The target is a cytosolic protein from Bacillota, or possibly one domain of it.

Target sequence: MSLRSTINKHFNNHSETRDKHSDPALQTHYFKTTKDKAMQQLEATFRNMKEAQIIAVSKEHGEISFNYKAGRKVFVIMTIIMVRPYRTAIDISATTESAIPFDLGYSHKLIPKLYDTIKKELDFIGTSAE

Starting binder: MTEDELIDEVVREALERGLSLKEAQDYFFGVAREVLIEAGGLSEEEIEETVNELAFLYMQRYAVAFQAAQEAAQ

Here is the predicted structure of the unmutated complex.
């Protein structure tokens, strides 16, 4: 890994999950639930979280968005898709407000923390690596 | 075109298309990147940093407008 590549990683304000992400912590997480139940639970969880301020919820598109502020402000989109009965994917994107030259990977460190919160409320099945 | 005028135009187009939040975010990334590449004079690192900053600003405005439109339709 070159020095330039390492520096670029630390300045990247945006992280998002996908099925075949090279970092397992950023792979799409799957839960044993329905889309409707997941949407309801996630909205409730993050409305009760002091660090989170929900901005928009789209039941039609399976999306929940909020600002997360525990230091730097981060705009988060959670996308909820039921891929088959009782197998629901939750993807997360995080974009940090860039007020400081160094993000130090804050956006990609937040995503695993948000998944850990979700796992307390929903029945985690695994990632797409399975 | 000023940054504010660009943001307003891009948000307006995304709203007219009825894009979901994630679709709008991806659209904003694409537009910002094309504009910065065409303008020239920025390194790859500077382009990515600037794109992410613009996407944050676009989505702050878009998400609020999206929710307001949904509430008005109820």

The structures here are computed rather than measured, so every effect on binding is a prediction.

We begin with Q25D and T50R in the binder, and predicted affinity increases. Q25, in helix 2, packed against the target's I77 and hydrogen bonded to its S93 and T95. D25 trades these for a salt bridge with the target's R4, while binder L21 takes up the packing on I77. Position 50 makes no lasting contact either way. The new charge pair is a plausible cause, though the mutations are not tested separately. This mutant becomes the running best.

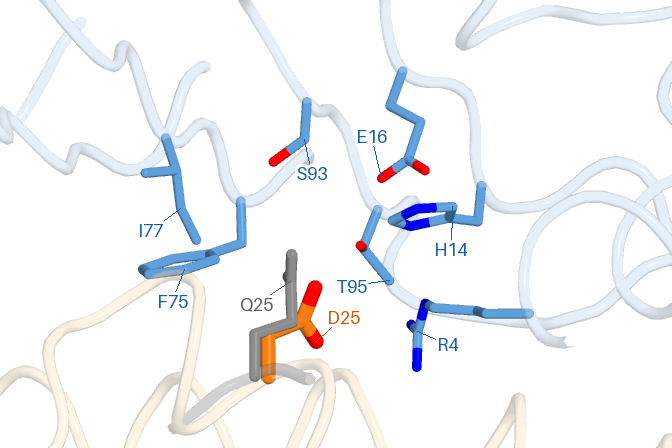
Q25D near the target's R4, I77, S93 and T95, with the old side chain gray, the new one orange and target residues blue. These views use one predicted model apiece and draw its polar contacts as dashes; some don't hold up in repeat predictions, and the text doesn't count them.

Next, Q60N in helix 3 is predicted to be neutral. The shorter amide still hydrogen bonds to the target's N67, so either length seems to serve. Elsewhere, contacts shuffle and D25 loses its salt bridge, with no net effect. We keep Q60.

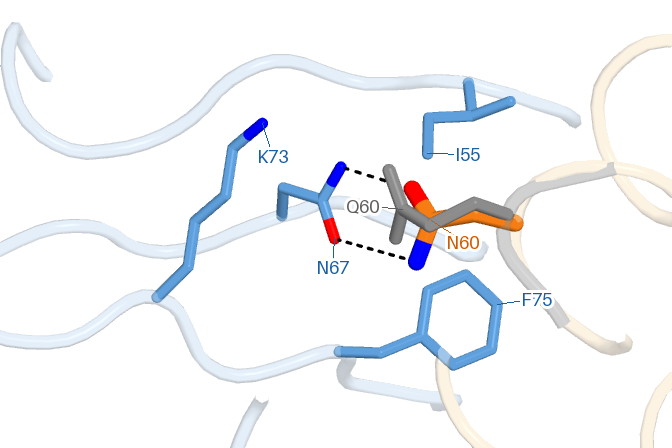
Q60N beside the target's I55, N67, K73 and F75.

With D8N, predicted affinity rises. Neither residue at this helix 1 position holds a contact with the target. The mutation removes a negative charge from an acidic binder, but the contacts don't explain the gain. N8 is carried forward.

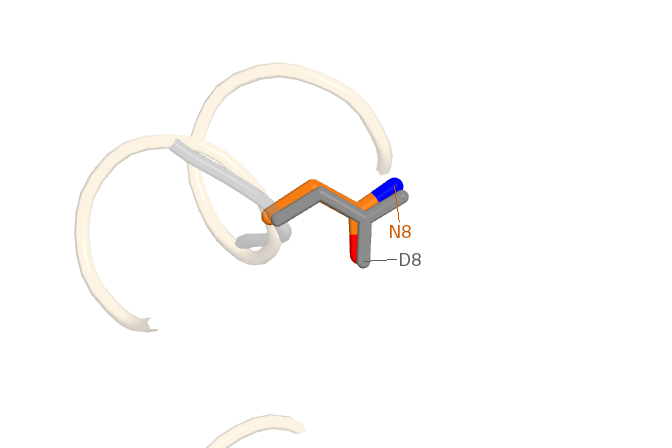
D8N, with no target residue near enough to draw.

E53N with Q60E is expected to hurt badly, and the binder can no longer be placed reliably. In helix 3, E53 only grazed the target's N13 and A99, while Q60 hydrogen bonded to its N67. Replacing that neutral amide with an acid may be the trouble, but we cannot clear E53N. Both are discarded.

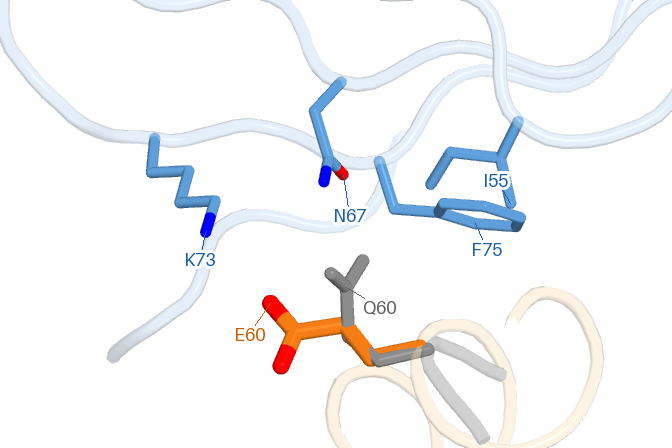
Q60E, overlaid on the earlier pose, with the target's I55, N67, K73 and F75.

For F29M with F56Y, the modelled interface deteriorates sharply. Binder F56, in helix 3, lay against the target's K73, V74, F75, T95, T96 and E97; tyrosine retains only F75, T95 and E97. In helix 2, M29 leaves the target's L3 and R4 for H14, and the D25 salt bridge disappears. The added hydroxyl may fit poorly, though either mutation could be responsible. The running best stands.

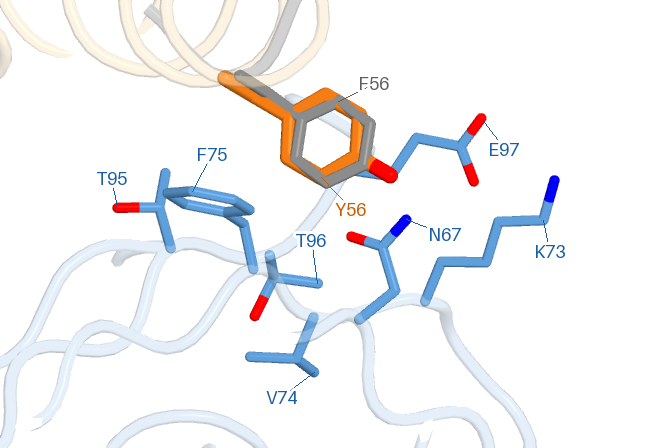
F56Y among the target's K73, V74, F75, T95, T96 and E97.

Now Q60N returns alongside L57I, and the modelled interface improves. N60 preserves the hydrogen bond to the target's N67, and position 57, also in helix 3, has no stable contact before or after. Since Q60N was neutral in an earlier background, L57I or the combination may be what helps, for reasons the contacts don't reveal. We keep both.

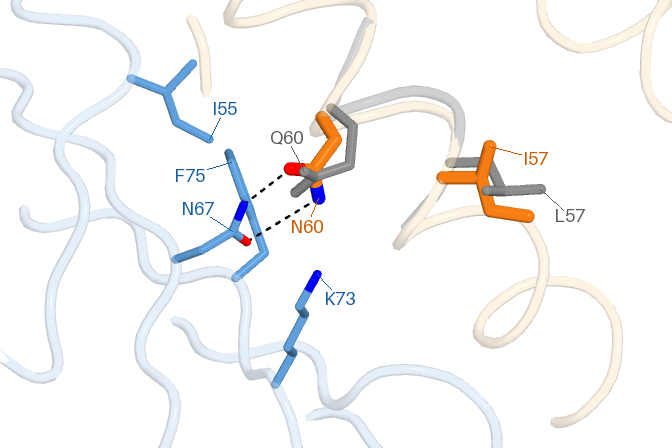
Q60N and L57I, with the target's I55, N67, K73 and F75.

Combine F29R with Y58F, and predicted affinity falls steeply. Neither binder position has a persistent contact in the running best. R29 now packs on the target's H14 and hydrogen bonds to H14 and T95, while F58 remains unengaged. However, the binder shifts, and its Q70 loses a hydrogen bond to the backbone of target V57. New contacts may not repay a disturbed pose, and we drop the pair.

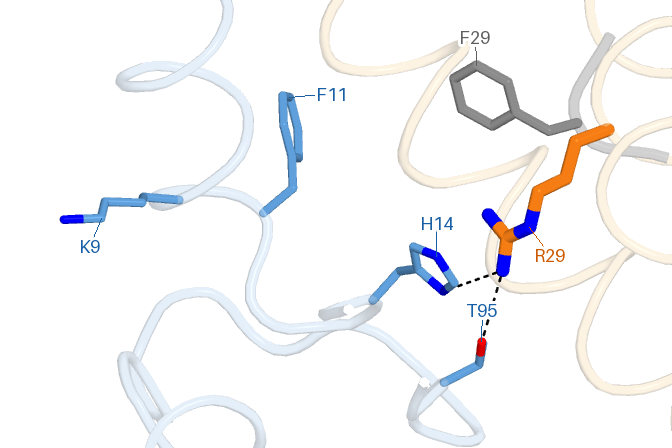
F29R near the target's K9, F11, H14 and T95.

F29R alone is also predicted to be strongly deleterious, leaving no dependable pose. So arginine does damage without Y58F. Although F29 makes no firm contact here, its ring may support the binder's own packing, which a charged chain would do poorly. F29 stays.

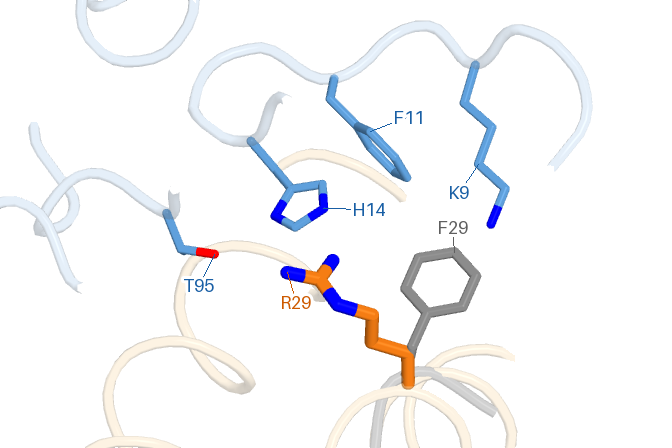
F29R, overlaid on the earlier pose, with the target's K9, F11, H14 and T95.

With F56K and A63V, predicted affinity decreases greatly, and the docking becomes uncertain. Lysine replaces the ring on the target's K73–F75 and T95–E97 stretches with a flexible, charged chain. Valine adds bulk where helix 3's A63 fitted against target I55 and F75. Either could spoil the packing, and neither is kept.

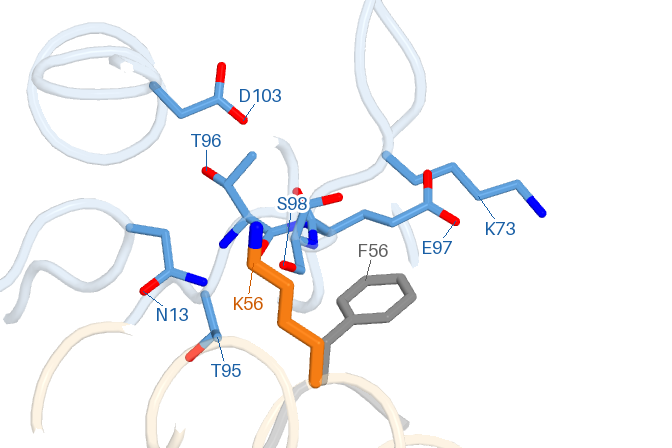
F56K, overlaid on the earlier pose, with the target's K73, T95, T96 and E97.

Then come E34D and E48D, which are expected to help. Position 34, in helix 2, has no sustained contact in either form. In helix 3, E48 hydrogen bonded to the backbone of the target's H10 and packed on its F11, whereas D48 merely brushes I7. Both acids shorten and keep their charge, and the reduced contact doesn't account for the gain. This is our new running best.

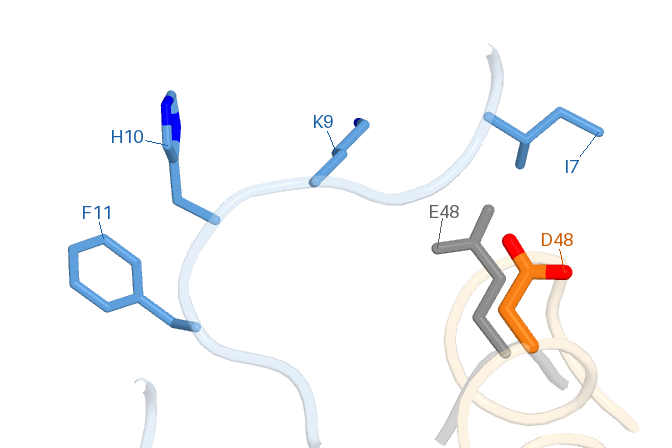
E48D beside the target's I7, K9, H10 and F11.

S20K with A63G makes predicted affinity fall a long way, and no convincing pose emerges. S20, in the loop before helix 2, packed on the target's H61 and hydrogen bonded to its E63. Lysine might complement that acid but could be too long. Glycine removes the methyl group facing target I55 and F75 and may loosen the helix. We cannot divide the blame, and reject both.

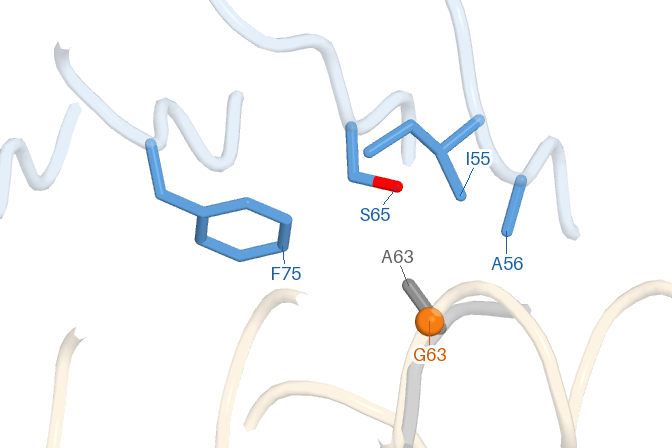
A63G, overlaid on the earlier pose, with the target's I55, A56, S65 and F75.

S20P, made by itself, is expected to hurt severely. Proline has neither a hydroxyl nor a backbone NH to donate a hydrogen bond, and the contacts with target H61 and E63 vanish. The binder moves, and its E49 leaves the target's A99. Serine appears to anchor this loop, and it stays.

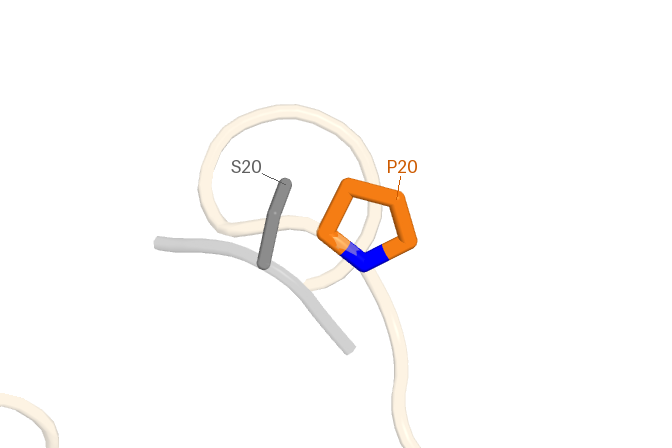
S20P, with the old binder overlaid on the new pose and no target residue near enough to draw.

Under F29L, the modelled interface deteriorates markedly. F29 rests on the target's R4 in the current running best; leucine keeps that contact and adds I7. Binder E49 and N52 also gain contacts, with target F11 and N8. None of this explains the loss, which suggests that the aromatic ring offers something beyond hydrophobicity. We retain F29.

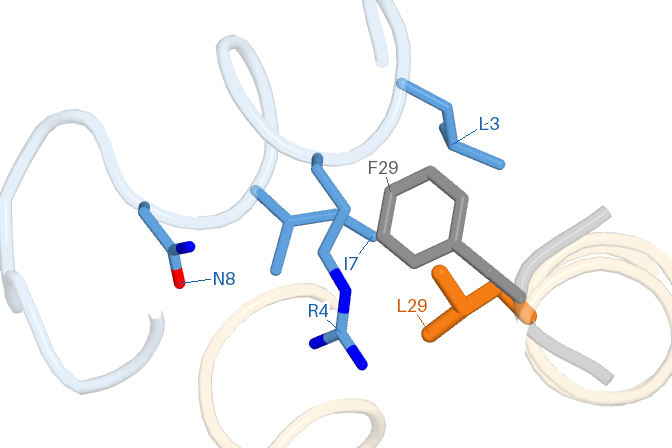
F29L beside the target's L3, R4, I7 and N8.

D48N plus F56L is predicted to be highly deleterious, with no trustworthy placement of the binder. D48 was hardly in contact with the target's I7, so suspicion falls on position 56, where leucine may not cover the surface that the broad ring did. The mutations are not separated, and both are set aside.

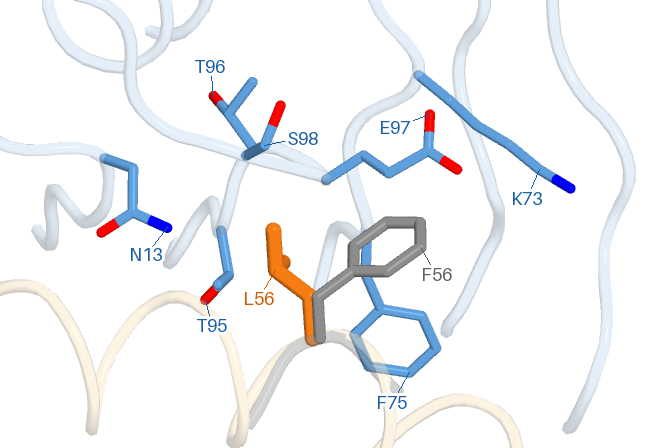
F56L, overlaid on the earlier pose, with the target's K73, F75, T95, T96 and E97.

Predicted affinity decreases sharply for F29E with E53Y, and the pose is again unresolved. An acid replaces the ring against the target's R4, and a bulky ring replaces an acid that skimmed its N13 and E97–A99. Charge complementarity evidently does not rescue this mutant. Losing F29 may be enough, though Y53 could contribute. Neither goes forward.

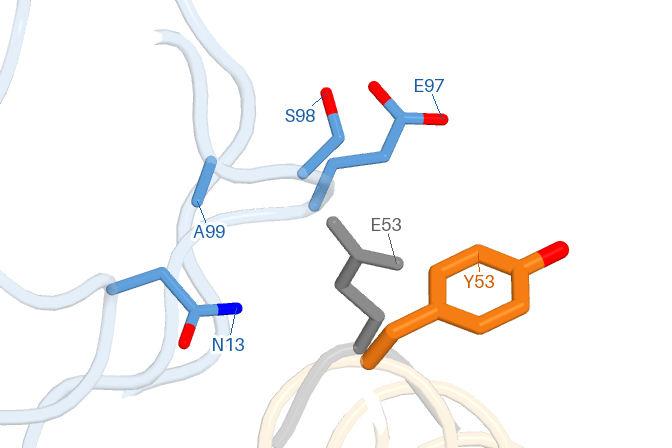
E53Y, overlaid on the earlier pose, with the target's N13, E97, S98 and A99.

Pairing S20A with F56K is expected to hurt greatly, and yields no credible pose. Alanine lacks the hydroxyl suited to the target's E63, and lysine again removes the ring from beside its F75 and T95. With both sites altered, we cannot assign the loss. The running best is unchanged.

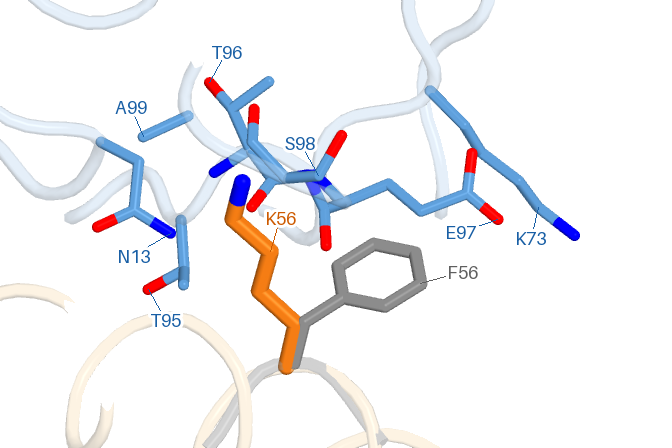
F56K, overlaid on the earlier pose, with the target's K73, T95, T96 and E97.

For L21H with N52G, predicted affinity falls heavily. At the start of helix 2, H21 keeps the backbone hydrogen bond to the target's E63 and the packing on I77, but trades packing on E63 for F75. In helix 3, G52 gives up a hydrogen bond to target R4 and packing on H14, gaining a backbone bond to N13. The binder's S20 hydrogen bond and D25 salt bridge also go. These polar losses may explain the result, whichever mutation causes them. We discard both.

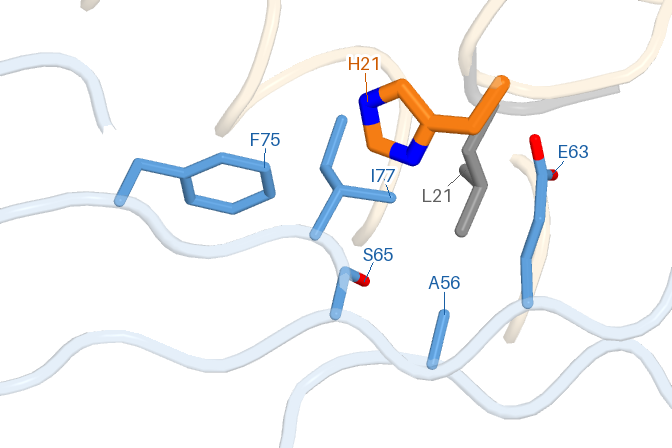
L21H near the target's E63, S65, F75 and I77.

With V64D and F66H in helix 3, the modelled interface deteriorates drastically, and the binder finds no well-defined pose. V64 lightly touched the target's I55, and F66 packed on its S58. A charge beside isoleucine or a smaller, more polar ring could each be costly. Neither is adopted.

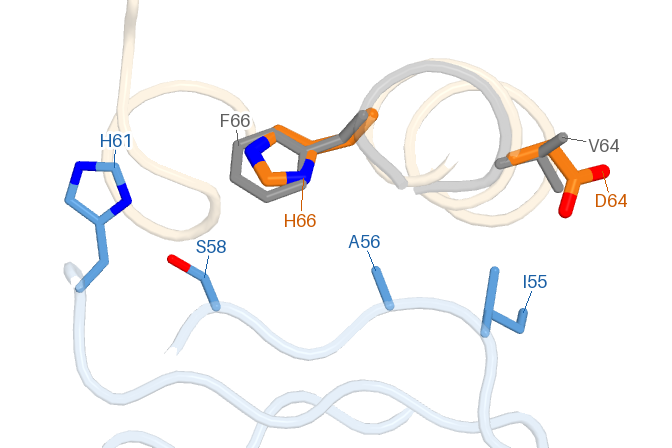
F66H and V64D, overlaid on the earlier pose, with the target's I55, A56, S58 and H61.

The best design overall therefore carries D8N, Q25D, E34D, E48D, T50R, L57I and Q60N. Its interface is modelled with confidence, and its predicted affinity is far above that of the start.

Final binder: MTEDELINEVVREALERGLSLKEADDYFFGVARDVLIEAGGLSEEEIDERVNELAFIYMNRYAVAFQAAQEAAQ

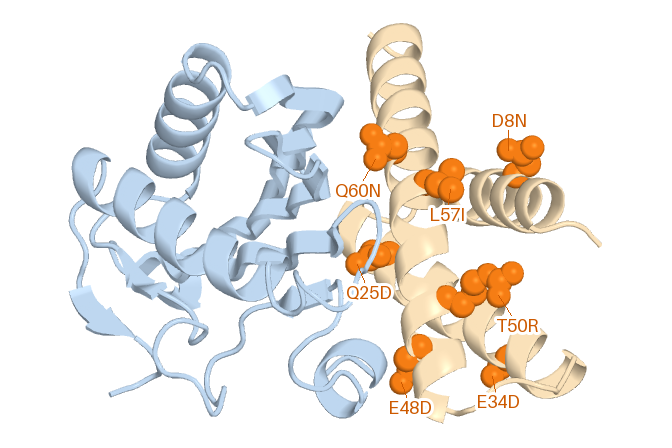
The final complex, with the target pale blue, the binder pale orange and side chains that differ from the start as orange spheres.

So what does this target want? The predictions favor a nonpolar face on helix 3: F56 spread over the target's K73–F75 and T95–E97, M59 on F75, a small A63 against I55 and F75, and F66 on S58. Support for F56, A63 and F66 comes from paired mutations, and M59 is untested. Single mutations give firmer support to the aromatic F29 and to S20, the small hydrogen bond donor beside target E63.

Around these, the favored design keeps L21 on the target's I77, backbone bonds from L21 and K22 to its E63, and a salt bridge from K22 to its E16. Binder D25 and N52 engage target R4, either neutral amide at 60 reaches N67, and Q67 and Q70 bond to the backbone of V57.

The predictions argue against proline at 20, against arginine or leucine at 29 and, less directly, against replacing F56, resizing A63 or putting acids at 60 and 64. They also warn against judging by added contacts alone: some mutants that gain them fare much worse, while modest changes away from the interface can help.